The starting design is a 92-residue minibinder aimed at 4a-hydroxytetrahydrobiopterin dehydratase from Cellvibrionales.

Target: MGEHELSFLQKQNCNSEYGGSECLSSKEMDNLLSKLKGWEIIIENNLCKLRCTFYCGNFSESMSLANEIAEISDDQNHHPSMMVEWGKVTVTWWTHELSGLHLNDFIMAAKCSLIATTSTRQ

Starting design: QLRVEPVAPDEEPSPDERFVEVIAPADDVDGVYATRDSRGEPWEAMVIQDGDDPDEALVFLDDNGPLGGEARVRKVLLDDGETVRLVVRVRQ

Computed backbone of the complex, before any changes:
Amino acid sequence: MGEHELSFLQKQNCNSEYGGSECLSSKEMDNLLSKLKGWEIIIENNLCKLRCTFYCGNFSESMSLANEIAEISDDQNHHPSMMVEWGKVTVTWWTHELSGLHLNDFIMAAKCSLIATTSTRQ
Amino acid sequence: QLRVEPVAPDEEPSPDERFVEVIAPADDVDGVYATRDSRGEPWEAMVIQDGDDPDEALVFLDDNGPLGGEARVRKVLLDDGETVRLVVRVRQ
């Protein structure tokens, strides 16, 4: 049902041209969020951010997941905040240039979910 | 970089322009649509209903290449009263 939309997001490239761009509306954010599993929108320092925690078997697995996320972040030139702990990685996205959430944040969240799904055991 | 621009409801794209058309259910436009541009090349489009304007939707295009693009587009209700047309202009 939402698999086509999730797959579509996973394939997209981030667009760093923010001229004329606005933050996503609350309803647009909710619509995009509904296509993702395990992600939530939070308010931190008066900014909307997109966050998920991924669980792993130990600290080395957490570091490995974080490194895979770092690789796609450099590839797309859009970078998250990450907290790496024993058995989990917390990933937070937002767009500094817009002081809020942009389509890029949801694209990267979809890519993270794909990585976590394919990496949690392989 | 893919540049995607809305086409106005009463605007006819010129023959020299490249555009993509999506036909979606008027009561639920959300989805991924396989479509073709004005030159016959295949595209996928994801459509999301705009949260603030019921007459608009966000259209995200994928040309099966490395580029993505999006635009907010006005929905044009077709004569059947059941479907809407969404048209965007594409430039590379």
């Amino acid at each position: 049902m939402g698999e086509h939309e999730l797959s579509f997001l996973q394939k997209q490239n981030c667009n760093s041209e923010y001229g004329g761009s606005e933050c996503l509306s609350s309803k647009e954010m909710d619509n995009l969020l509904s296509k993702l599993k395990g992600w939530e929108i939070i308010i931190e320092n008066n900014l909307c951010k997109l966050r998920c925690t991924f669980y792993c078997g130990n600290f080395s697995e957490s570091m490995s997941l974080a490194n895979e996320i770092a690789e796609i972040s450099d590839d797309q030139n859009h970078h998250p905040s990450m907290m790496v702990e024993w058995g989990k990685v917390t990933v937070t996205w937002w767009t500094h240039e817009l002081s809020g959430l942009h389509l890029n944040d949801f694209i990267m969240a979809a890519k993270c979910s794909l990585i976590a799904t394919t990496s949690t055991r392989q | 970089q893919l540049r995607v621009e809305p086409v106005a409801p009463d605007e006819e794209p010129s023959p020299d322009e490249r555009f993509v058309e999506v036909i979606a259910p008027a009561d639920d436009v959300d989805g991924v649509y396989a479509t073709r541009d004005s030159r016959g090349e295949p595209w996928e489009a994801m459509v999301i209903q705009d949260g603030d304007d019921p007459d608009e939707a966000l259209v995200f295009l994928d040309d099966n290449g490395p580029l993505g693009g999006e635009a907010r587009v006005r929905k044009v209700l077709l004569d059947d009263g059941e479907t809407v047309r969404l048209v965007v202009r594409v430039r590379q």

The binder lays its strands across the target's helices. Its V32, E44, M46, F60 and D62 gather around target F8, while its I48, L58 and R72 meet the stretch from target E28 to L32. All structures and binding outcomes here are predictions, and none has been measured.

What happens when A45->G removes a methyl group from the binder's third strand? Predicted binding is weaker. Alanine only grazes target F8, yet with glycine the binder cannot be placed reliably. A more flexible backbone may unsettle the strand that carries binder E44 and M46.

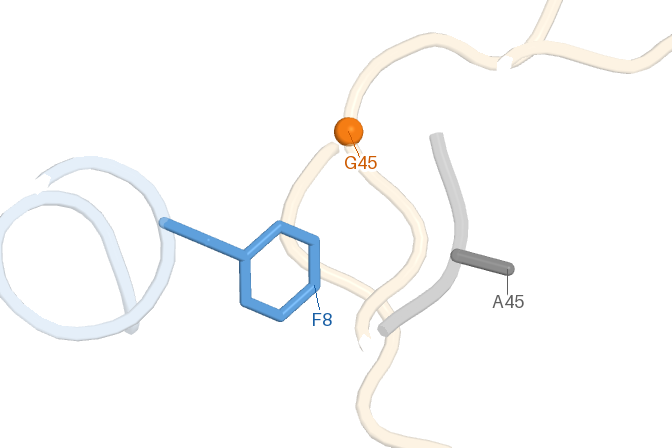
A45->G laid onto the earlier pose near target F8, with the old side chain gray, the new orange and the target's residues blue. In every panel, a dashed line is a polar contact in that particular model; the discussion ignores those that don't recur across predictions.

How does Q49->P, farther along that strand, fare? The modelled interface improves, and this candidate becomes the working design. Glutamine brushes target N31, and proline only brushes E28 and N31. However, binder D30 and M46 now reach target K35, although D30 also nears the like-charged target E5. Proline may fix the backbone in a useful shape.

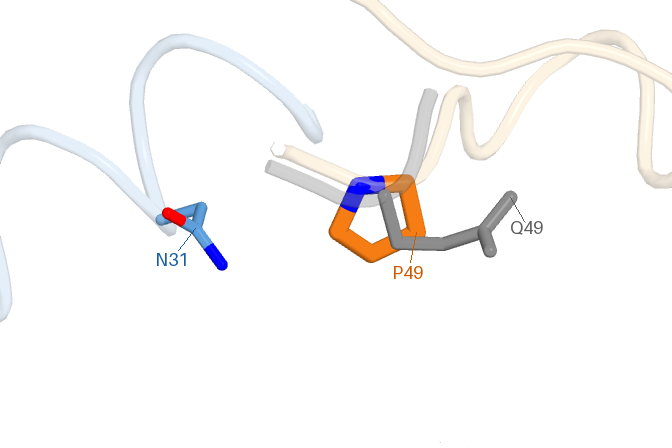
Q49->P beside target N31.

Does R3->K, in a loop at the binder's N-terminus, matter? Predicted binding is about the same, so arginine stays. Neither side chain holds a steady contact with the target, and binder E70 slips off target L103 at no evident cost.

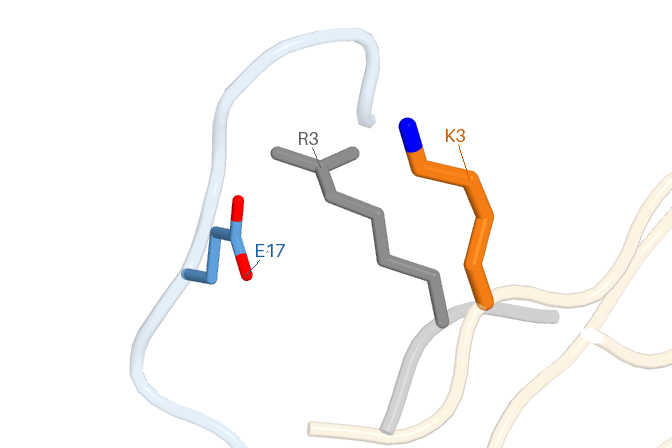
R3->K with target E17.

What about P66->N, G69->E and E70->Q together in the fifth strand? They bring a predicted gain, and all are carried forward. Binder N66 hydrogen-bonds to target N13, which proline hardly reached. Q70 bonds to the backbone of target E22, replacing glutamate's contacts with target H102 and L103, while position 69 has no steady partner either way. The binder's backbone also gains hydrogen bonds, from G65 to target N13 and from G51 to target E28. No single substitution can take the credit.

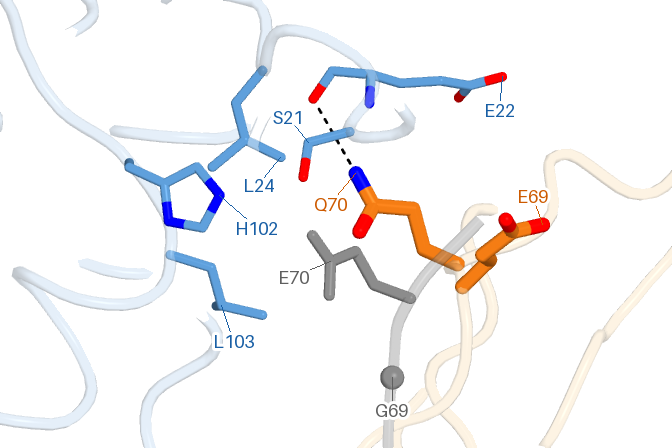
E70->Q and G69->E with target S21, E22, L24, H102 and L103.

What does G65->K do in the adjoining loop? It is predicted to diminish binding. Glycine's backbone bonds to target N13 disappear, lysine finds no lasting partner, and binder L67 loses its packing against target F8, Q12 and L103. The cost may come from disturbing this wider segment.

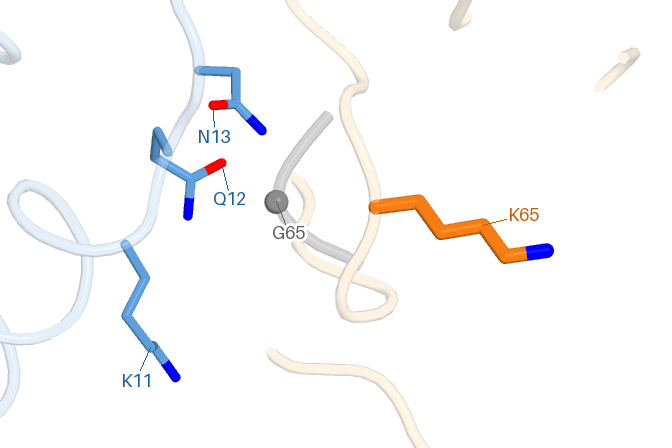
G65->K near target K11, Q12 and N13.

How do P49->T, L58->V and F60->D fare across the third and fourth strands? The calculation strongly disfavors them, and no dependable binding arrangement emerges. In the working design, L58 rests against target E28, and F60 against target F8 and L103. Putting aspartate on that nonpolar patch is plausibly costly, but its effect cannot be separated from the shorter valine or the missing proline.

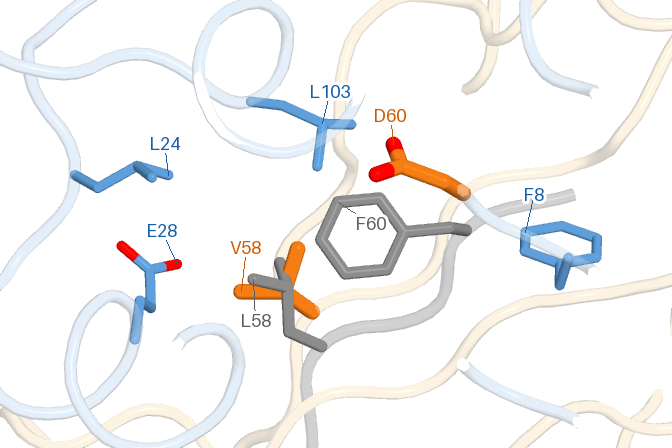
F60->D and L58->V with target F8, L24, E28 and L103.

What if the loop takes G65->T? Predicted binding is essentially unchanged, and glycine is kept. Threonine only skims target N13, and binder N66 and G51 lose their hydrogen bonds to target N13 and E28. Binder M46, I48 and F60 gain packing, but they did so with lysine too, so that cannot explain the difference. Glycine's bonds to N13 appear dispensable here.

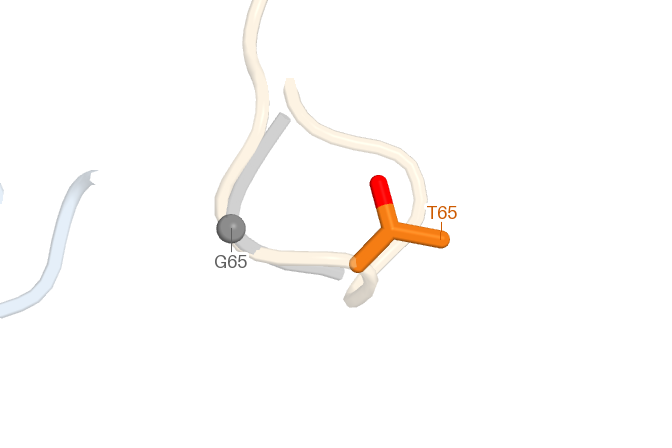
G65->T, with the old binder laid onto the new pose and no target residue near enough to draw.

What follows from G51->D, in the loop after the third strand? The result is a large predicted loss. Glycine's backbone bond to target E28 gives way to a glancing contact with target K27. Binder I48 also leaves E28, and G65 and N66 lose bonds to target N13. Aspartate may be repelled by the acidic E28, or may resist a backbone shape that glycine adopts easily.

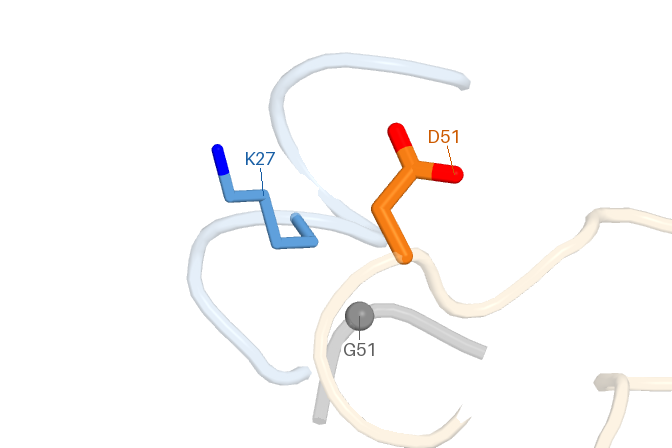
G51->D near target K27, with the old binder laid onto the new pose.

How does the fifth strand take N66->S? The modelled interface deteriorates. Asparagine hydrogen-bonds to target N13, whereas the shorter serine scarcely reaches it. Binder G65 also loses its bond to the N13 backbone, and L67 comes off target F8 and Q12, suggesting that asparagine helps position its neighbours.

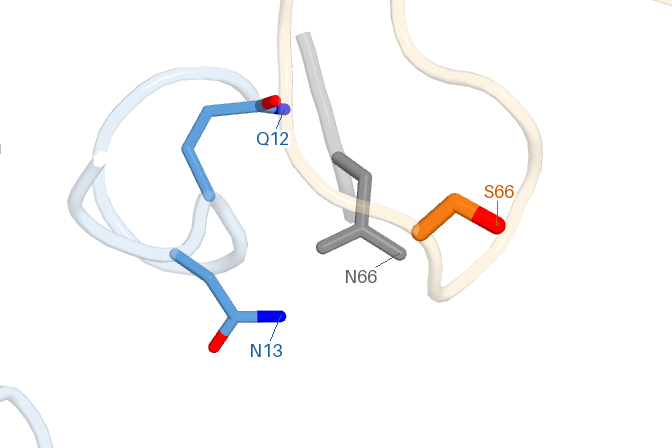
N66->S beside target Q12 and N13.

What comes of M46->V, which trades one nonpolar side chain for another in the third strand? Predicted binding is far weaker, with no trustworthy placement of the binder. Methionine spans target E5, F8 and K35. Valine generally suits strands, but its short, branched side chain probably cannot cover that distance.

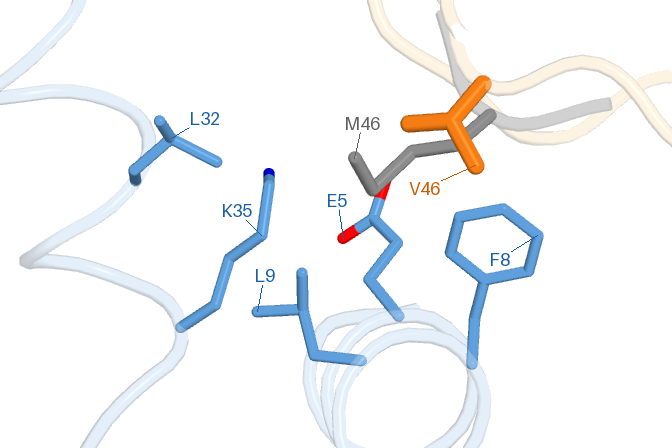
M46->V among target E5, F8, L9, L32 and K35.

Where does D52->H, in the loop beyond that strand, lead? It is disfavored by the calculation. Aspartate has no steady target partner, while histidine settles against target S25. The contacts do not explain this result, a reminder that an added contact need not help.

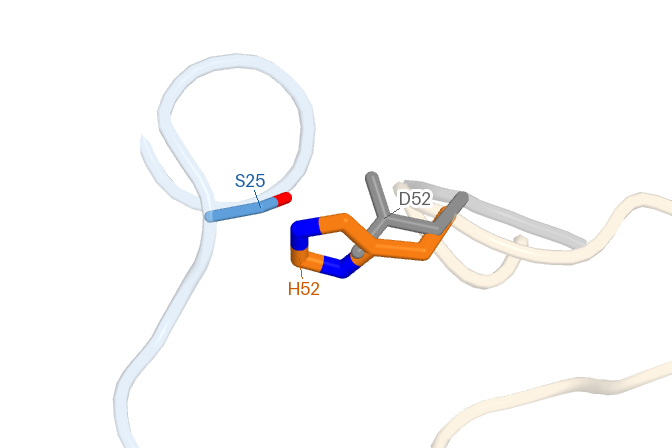
D52->H beside target S25.

What if A45->Y puts an aromatic ring on the third strand? The modelled interface deteriorates sharply. Tyrosine touches target F8 as faintly as alanine does, while binder G51 loses its bond to target E28, D62 its salt bridge to target K11, and L67 its packing on F8. Since glycine is also disfavored, this position may need a small side chain that still restrains the backbone.

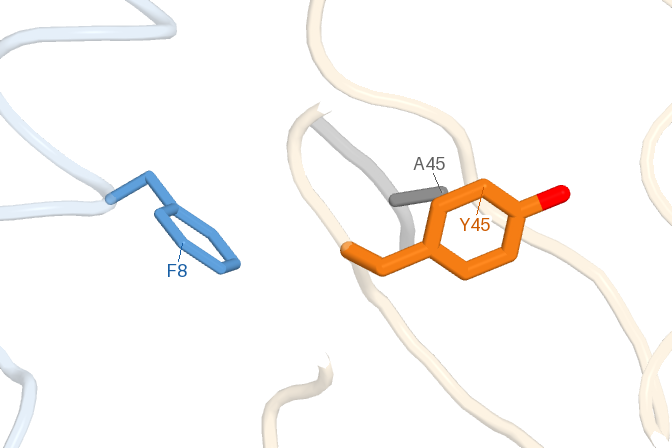
A45->Y near target F8.

How does P49->S, in the same strand, compare? It is predicted to diminish binding greatly. Serine forms a hydrogen bond to target N31, which proline merely brushes, but binder M46 loses target K35 and I48 loses target E28. With proline favored over both glutamine and serine, backbone shape seems to matter more here than a polar contact.

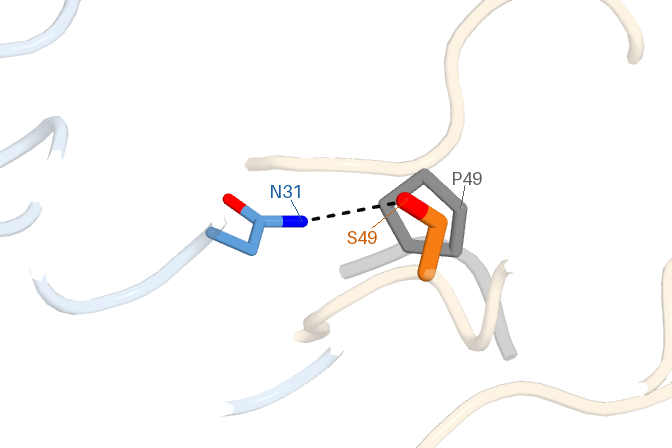
P49->S beside target N31.

What does D62->F do in the fourth strand? It is predicted to boost binding greatly, and it joins the working design. Aspartate lay against target F8 and paired with K11, whereas phenylalanine nestles among target F8, Q12 and L103. Binder M46 and I48 gain target L9 and L32 respectively, and L67 forms a backbone bond with target N13. Burying nonpolar surface probably outweighs the losses, which include the salt bridge from binder E44 to K11 and the contact of binder F60 with F8.

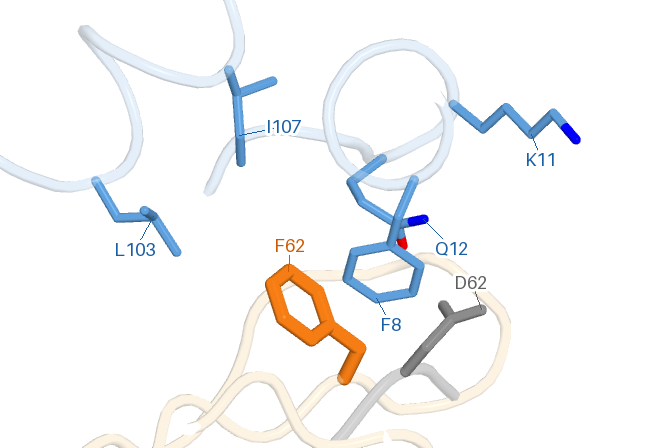
D62->F among target F8, K11, Q12, L103 and I107.

Does D50->A, just past the third strand, make a difference? Predicted binding holds about level, and aspartate stays. Alanine removes a negative charge close to target E28 and only grazes that residue, while binder Q70 bonds to the backbone of target E22. The apparent repulsion may cost little, perhaps because water screens it.

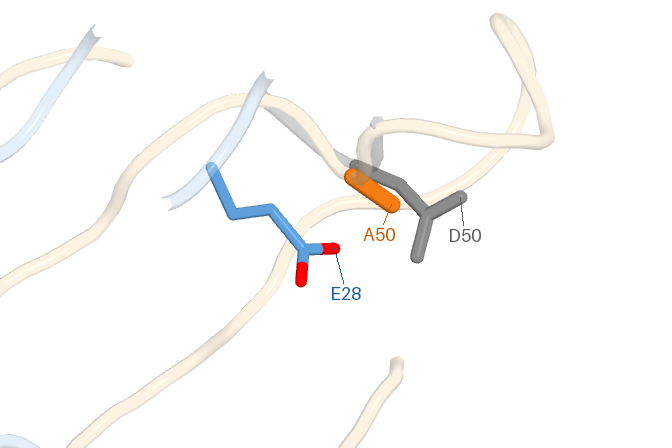
D50->A beside target E28.

What do F62->R, L67->M and R72->P do together in the fourth and fifth strands? They produce a large predicted loss and leave the binder's placement uncertain. In the working design, F62 covers target F8 and L103, L67 lies against target N15 and L103, and R72 forms salt bridges with target E22 and E28. Charge on a nonpolar patch, lost ion pairs and a proline in this strand could each contribute, but the candidate isolates none of them.

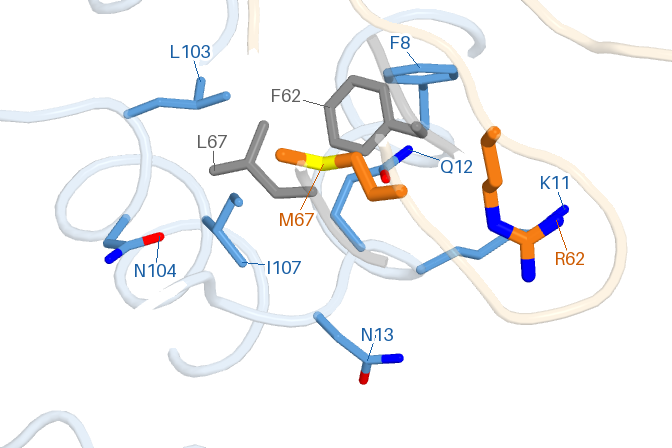
L67->M and F62->R with target F8, K11, Q12, N13, L103, N104 and I107.

The best design of the series carries Q49->P, D62->F, P66->N, G69->E and E70->Q. Its predicted binding is far stronger than the starting design's, and its interface is modelled with confidence.

Final design: QLRVEPVAPDEEPSPDERFVEVIAPADDVDGVYATRDSRGEPWEAMVIPDGDDPDEALVFLFDNGNLGEQARVRKVLLDDGETVRLVVRVRQ

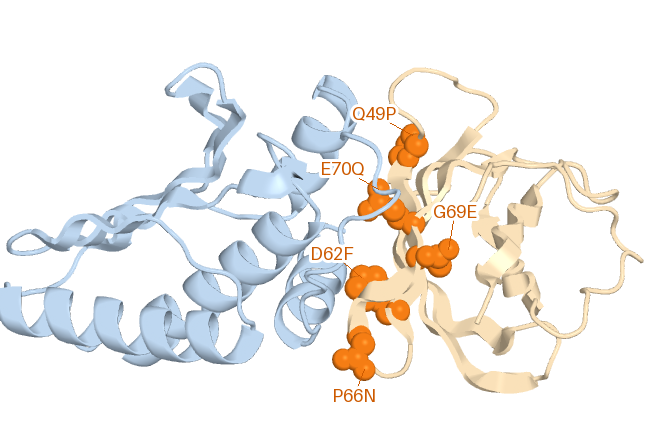
The final complex, with the target pale blue, the binder pale orange and the side chains that differ from the start as orange spheres.

Against this target, the predictions favor large nonpolar side chains over the patch formed by target F8, L9, L32 and L103. The clearest cases are a long methionine at binder position 46 and an aromatic ring at 62, with V32, I48 and F60 packing alongside. Around that core, the favored design has polar partners: binder N66 and the backbone of G65 and L67 meet target N13, positive R72 meets target E22 and E28, and negative D30 meets target K35.

The predictions also favor residues that seem to shape the binder, namely alanine at 45, proline at 49 and glycine at 51. They disfavor shortening 46 to valine or 66 to serine, glycine or tyrosine at 45, aspartate at 51, histidine at 52 and lysine at 65. Aspartate at 60 and arginine at 62 also look worth avoiding, though each appears only alongside other substitutions.